Biochemist: The target is the ribonuclease VapC from Actinomycetota: MTRYLLDTNILLYARGGEHPYRDPCRATLLASRDGRLSLEASVEVVQEYAHVLLRRGDDRATILDEVDEVRAMLRLLEFDTDVLTVTTELLWSYADLGVRDAVHAATAIEADIDRVLSTDRVFDLVHEVNRVDPTDPELMPRS

The starting minibinder is: MKKEMDAEDFLEVLLAVFQSMPESRRRALLEYANGFDIIWKLLMDDELDDVAEEFGYPVKDAYQLAFDLTYEEAEEFKERFKESMQ

This is the structural model for those sequences.
Amino acid sequence: MTRYLLDTNILLYARGGEHPYRDPCRATLLASRDGRLSLEASVEVVQEYAHVLLRRGDDRATILDEVDEVRAMLRLLEFDTDVLTVTTELLWSYADLGVRDAVHAATAIEADIDRVLSTDRVFDLVHEVNRVDPTDPELMPRS
Amino acid sequence: MKKEMDAEDFLEVLLAVFQSMPESRRRALLEYANGFDIIWKLLMDDELDDVAEEFGYPVKDAYQLAFDLTYEEAEEFKERFKESMQ
């Protein structure tokens, strides 16, 4: 089964208001939970998501329940010094790549995942990965 | 005391954060990211807290409004960010 490295915006779209990406992002997350799609992410995605919810003013019990849901939908990958080394190499190589995006690309590279599920076309610059849009009809082939 | 942020206030806060960024970063955001993605990157920028305080709004209002944006509204914000480059 093809493995996809997720960025944080997939969660934000799935939990947000009406948007063309909302339902596709929800569908990919449910498919991952059901074992029909292999979504993986850096542990930093969970930290980023929890930070957003805290800043929104959610209470801590709600935030912790959301973290548990995310952990049930995604296989989480470590952020260690090997990933950090690749992150800094990407920042050196790609001037337009932000630090958070570089962490996600580096996590994919270190895990031998060549596909990044993201709405952000900046990942198209990163030669080491291939960006897949959440609306791509081939992402969720019928089985 | 801080007042309640409406959509126009939200745009003005985000414009100020956007304008605080180096030109090369602003160009990259506009080239590669849609409006929703730009808005979330601005909300995670270190300058957000200082800008929101300067305008007199609680940061949580910006985060709440971002979750409620429609695609059309986010793209309208992106057009305003583009205009600020000129």

Structural biologist: Every structure and outcome here is a computed prediction, with no measured affinity behind it.

Biochemist: The first trial puts A33M and N34V into a binder loop. What happens?

Structural biologist: A33 grazes target D120, and N34 hydrogen-bonds to target Y13. The modelled interaction gets much weaker, with no reliable pose. Valine cannot make that side-chain bond, and methionine may crowd the loop.

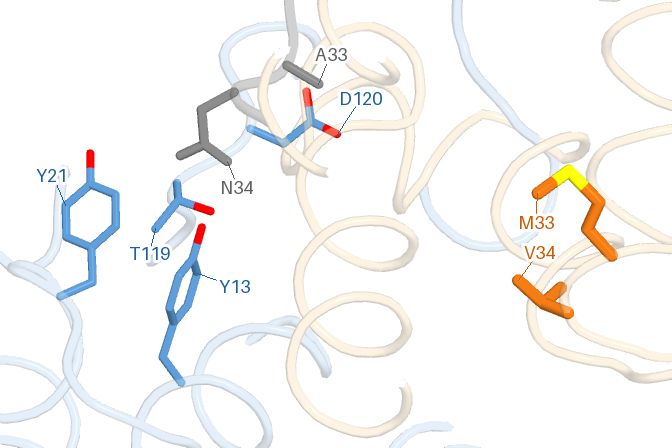
N34V and A33M overlaid on the earlier pose near Y13 and D120, with old side chains gray, new ones orange and target residues blue. These views use one predicted model apiece and draw its polar contacts as dashes; only those that persist from model to model count as bonds in the text.

Biochemist: What about W40F with K60E?

Structural biologist: W40 rests against target L12 and V52, and K60 against target R56. The modelled interaction hardly changes. F40 keeps only L12, while E60 touches R56 and G57 without forming a salt bridge. The parent sequence stands.

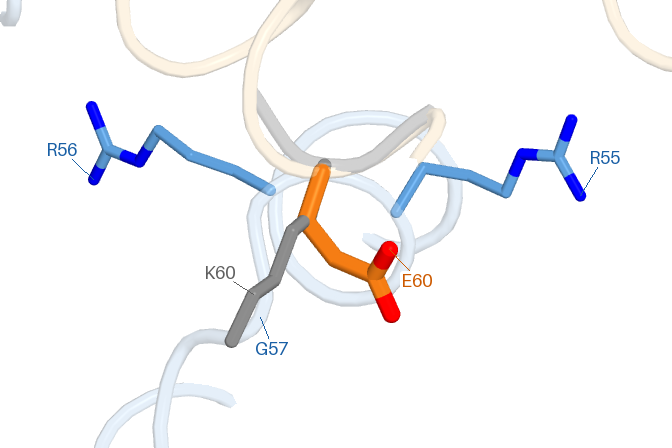
K60E beside target R55, R56 and G57.

Biochemist: And E31R with D37T?

Structural biologist: E31 bonds to target R121 through a backbone hydrogen bond, and D37 hydrogen-bonds to target N9, Y13 and T119. The modelled interaction weakens sharply, leaving the placement uncertain. Threonine probably cannot sustain that network, and arginine might repel R121.

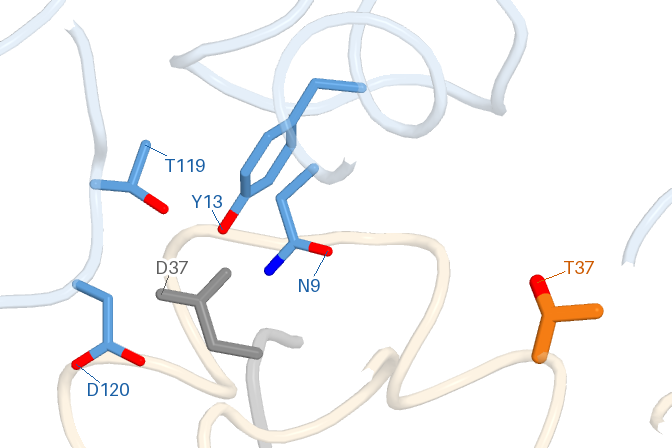
D37T overlaid on the earlier pose near target N9, Y13 and T119.

Biochemist: How do S24L and F36N fare?

Structural biologist: S24 brushes target D96, while F36 lies against target L12 and Y13. The modelled interaction is far weaker. Without a trustworthy pose, the cause is unclear.

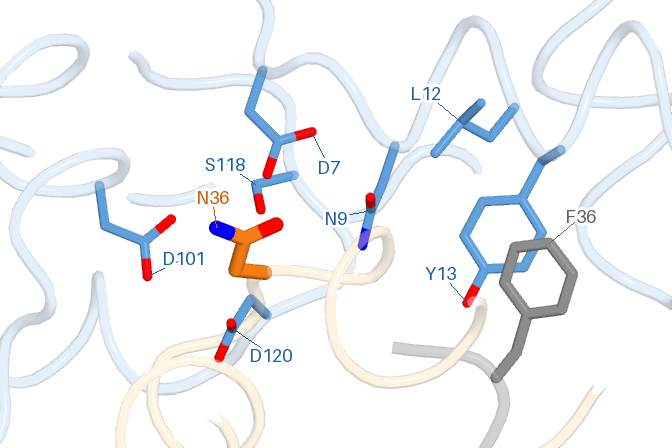
F36N overlaid on the earlier pose near target L12 and Y13.

Biochemist: Next come L48Q and F67Y.

Structural biologist: L48 skims target R55. F67 nestles among target L12, R15, V52 and R56, its backbone bonded to G17. Here the modelled interaction gets much weaker. Q48 makes no lasting contact, and Y67 gains G16 but loses L12. The hydroxyl may fit poorly in this partly greasy site.

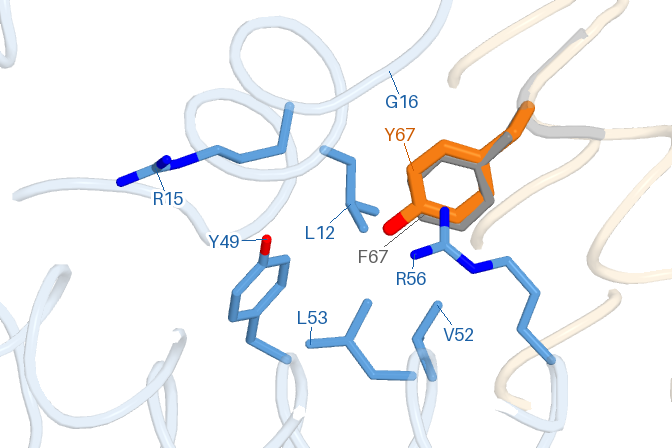
F67Y among target L12, R15, V52 and R56.

Biochemist: What if K60E accompanies D37W?

Structural biologist: K60 leans on target R56, and D37 bonds to target N9, Y13 and T119. The modelled interaction weakens. W37 covers N9 and L12 and bonds to D120, but loses the original bonds. That is the likelier cost, since K60E was tolerated earlier.

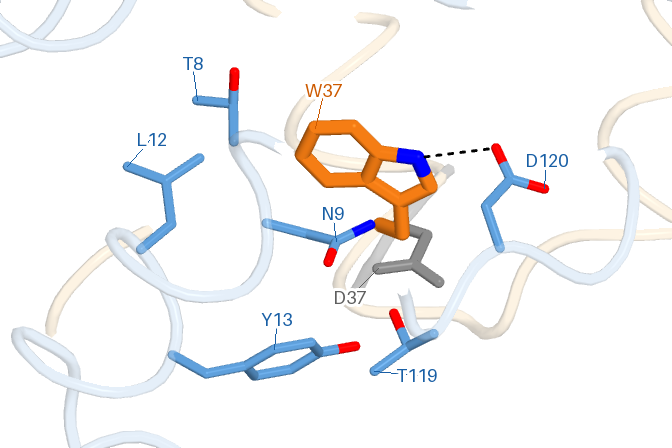
D37W near target N9, L12 and D120.

Biochemist: And W40F with A33S?

Structural biologist: W40 contacts target L12 and V52, and A33 just reaches target D120. The modelled interaction gets stronger, so this becomes the parent sequence. F40 keeps L12, and S33 hydrogen-bonds to D120. A small donor beside a carboxylate plausibly helps, though neither substitution is tried alone.

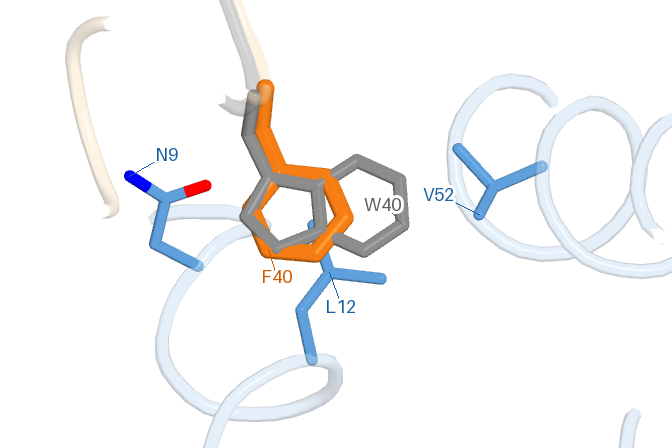
W40F near target N9, L12 and V52.

Biochemist: What do Y63N and Y71P do?

Structural biologist: Y63 spans target V52, R55 and R56, and Y71 covers target H19 and P20. They leave the modelled interaction much weaker. N63 keeps its neighbours and bonds to the V52 backbone, but offers less surface. P71 loses P20 and may distort its helix.

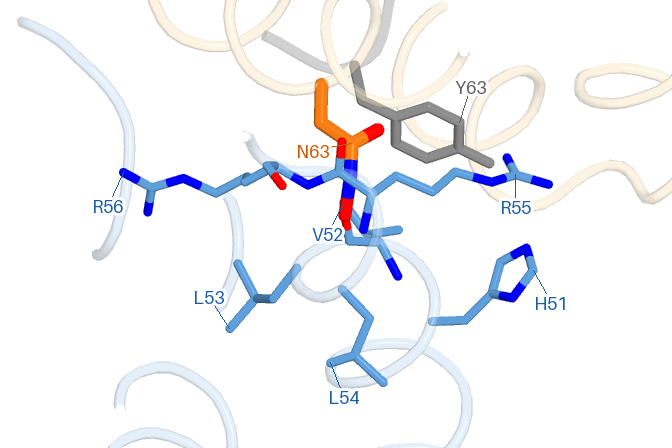
Y63N beside target V52, R55 and R56.

Biochemist: Then Y32M with D37A?

Structural biologist: Y32 touches target D96, R121, V122 and L125. D37 makes its hydrogen bonds close to the like-charged target D120. The modelled interaction weakens greatly. M32 loses D96, and A37 only grazes Y13 and D120. Any relief from repulsion seems outweighed by lost contacts.

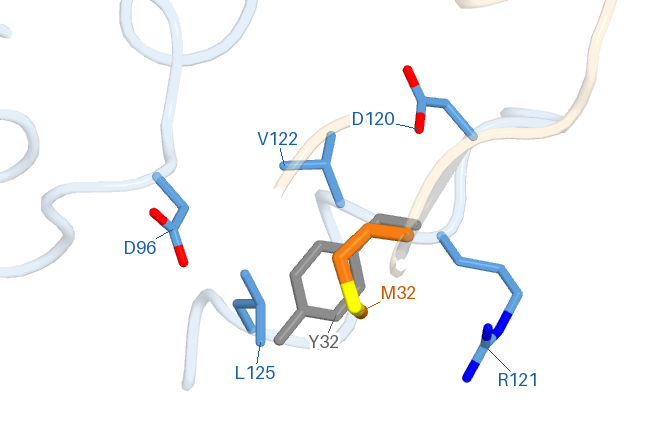
Y32M near target D96, R121, V122 and L125.

Biochemist: How about D37P and F40Y?

Structural biologist: D37 bonds to target N9, Y13 and T119, while F40 sits on target L12. The result is a weaker modelled interaction. Y40 adds target T8, V52 and a hydrogen bond to E48, but P37 merely touches D120, and binder N34 releases Y13. Losing the polar network probably dominates.

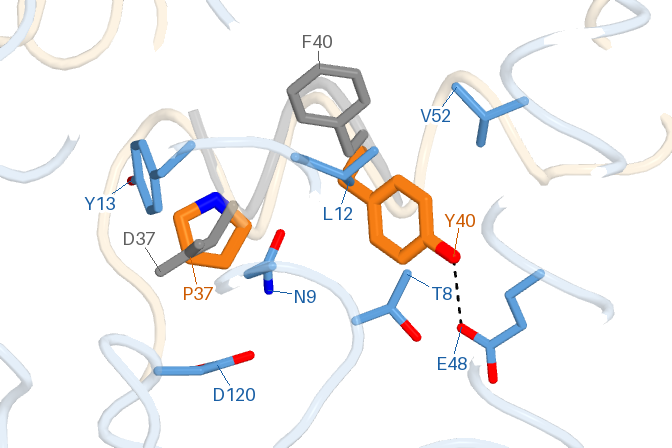
D37P and F40Y near target N9, Y13, E48 and D120.

Biochemist: What follows from F36A with M44L?

Structural biologist: In this parent sequence, F36 meets target Y13 and H19, and M44 meets target H51 and R100. The modelled interaction holds about level, so neither is kept. A36 retains Y13, while L44 touches E48, V52 and R100. The ring at 36 appears dispensable.

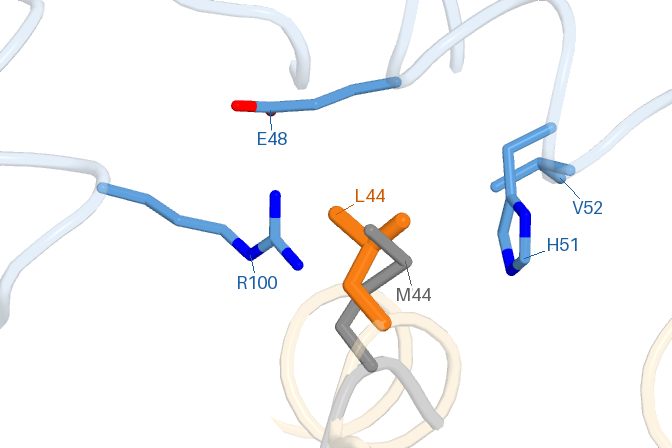
M44L among target E48, H51, V52 and R100.

Biochemist: And F40M with M44Q?

Structural biologist: F40 rests on target L12, and M44 on target H51 and R100. The modelled interaction is essentially unchanged, as is the parent sequence. Both new residues reach V52, keeping L12 and R100 respectively, so these positions seem fairly accommodating.

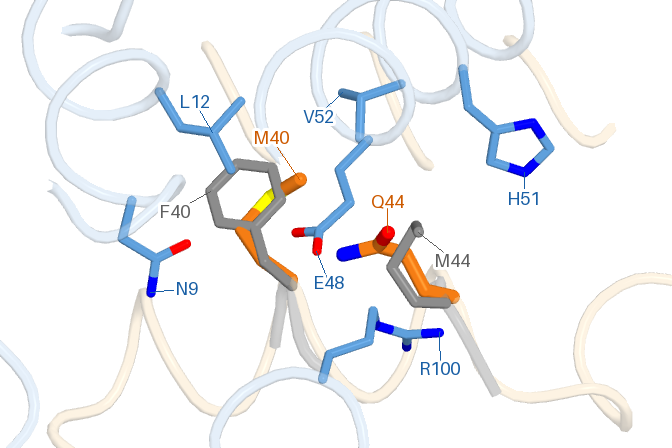
M44Q and F40M near target L12, V52 and R100.

Biochemist: The next trial pairs F36S with K60P.

Structural biologist: F36 adjoins target Y13 and H19, and K60 adjoins target R56. The modelled interaction strengthens, and both carry forward. S36 hydrogen-bonds to H19, P60 keeps R56, and binder F40 gains target N9 and Y13. Serine may allow a closer fit, while proline removes a positive charge near arginine; their shares cannot be separated.

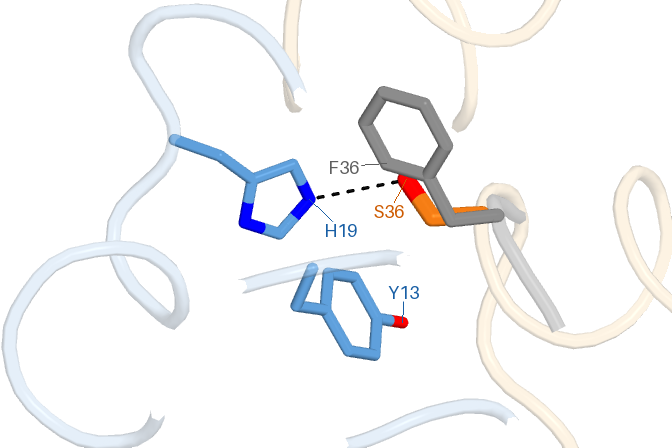
F36S beside target Y13 and H19.

Biochemist: What about L43W and Y63F?

Structural biologist: L43 lightly touches target H51 and V52, and Y63 lies across target V52, R55 and R56. A much weaker modelled interaction results. W43 engages V52 and R55, while F63 keeps only R55. Tryptophan may displace its neighbour, or the missing hydroxyl may matter.

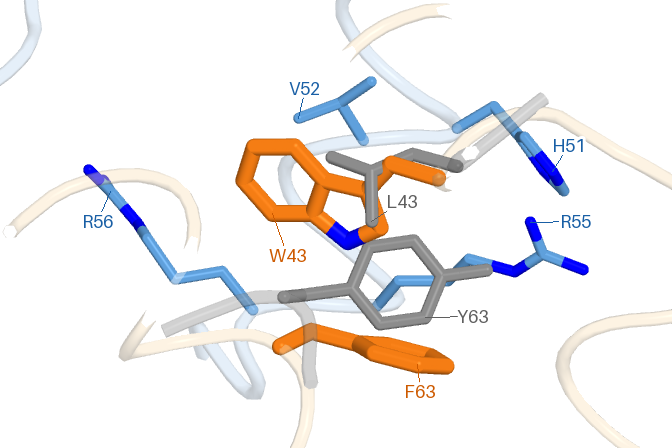
Y63F and L43W near target V52, R55 and R56.

Biochemist: And F67M with A74G?

Structural biologist: F67 contacts target L12, R15, G16, V52 and R56, with its backbone bonded to G17. A74 has no persistent target contact. The modelled interaction gets stronger, giving a new parent sequence. M67 preserves those contacts, G74 makes none, and binder L43 gains packing on V52 and a backbone bond to H51. Flexible methionine may let the helices settle, though glycine could contribute indirectly.

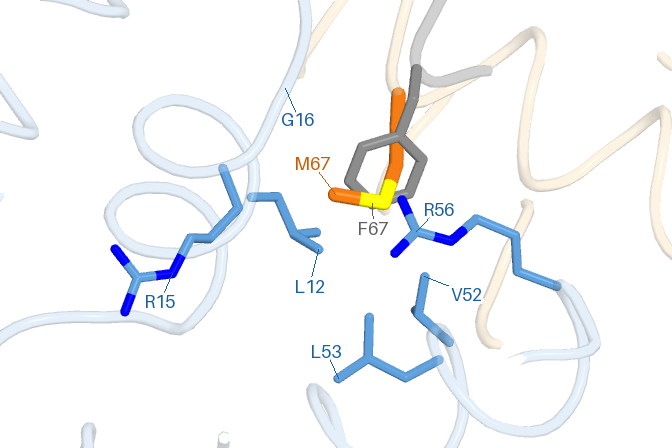
F67M among target L12, R15, V52 and R56.

Biochemist: How do S36N and D68W perform?

Structural biologist: S36 touches target Y13 and bonds to H19, while D68 brushes target G17. The modelled interaction becomes far weaker. N36 loses the H19 bond, W68 presses on G16 and G17, and binder L43 loses its recent gains. Asparagine may fit poorly, or tryptophan may shift the binder.

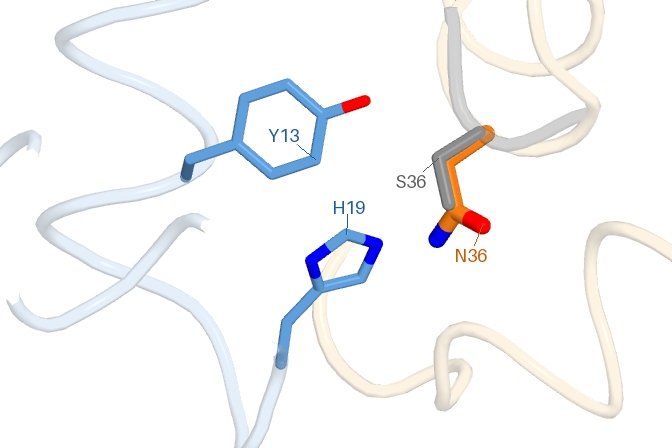
S36N beside target Y13 and H19.

Biochemist: And F40W with D49S?

Structural biologist: F40 contacts target N9, L12 and Y13, and D49 forms a salt bridge with target R55. The modelled interaction gets weaker. W40 keeps the same partners, but S49 scarcely reaches R55. Binder D46 takes over that bridge and D45 gains one with target R100, so the contacts do not readily explain the decline.

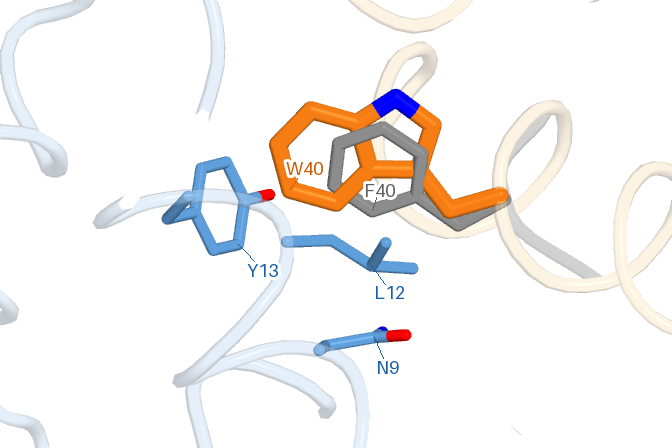
F40W near target N9, L12 and Y13.

Biochemist: Which design is best overall?

Structural biologist: The one carrying A33S, F36S, W40F, K60P, F67M and A74G, whose modelled interaction is much stronger than the start's: MKKEMDAEDFLEVLLAVFQSMPESRRRALLEYSNGSDIIFKLLMDDELDDVAEEFGYPVPDAYQLAMDLTYEEGEEFKERFKESMQ

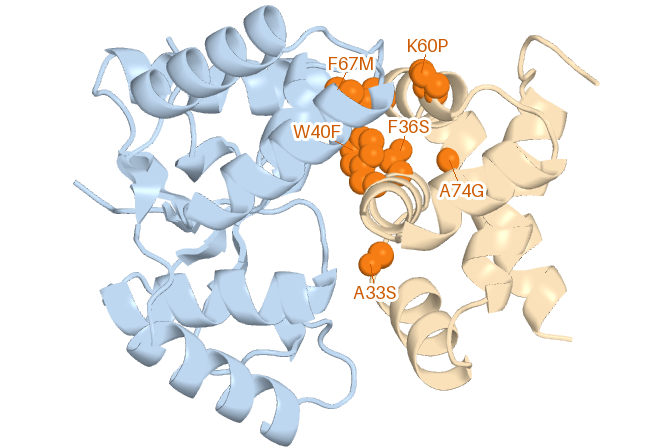
The final complex, with the target pale blue, the binder pale orange and substituted side chains as orange spheres.

Biochemist: So what does this target want from a binder?

Structural biologist: The predictions favor a polar centre: binder D37 bonding to target N9, Y13 and T119, N34 to Y13, and small serines at 33 and 36 bonding to D120 and H19. Binder K41 pairs with target D101 and D120, and binder D49 with target R55.

Around that, they favor nonpolar packing from binder F40 and M67 on target L12, plus tyrosines at 32, 63 and 71 covering the target's R121, V52 and H19 patches. Positions 44 and 60 tolerate some variety.

They disfavor replacing D37 or those tyrosines, and putting asparagine at 36, tyrosine at 67, or tryptophan at 43 or 68. Because the substitutions all come in pairs, each individual preference remains an inference.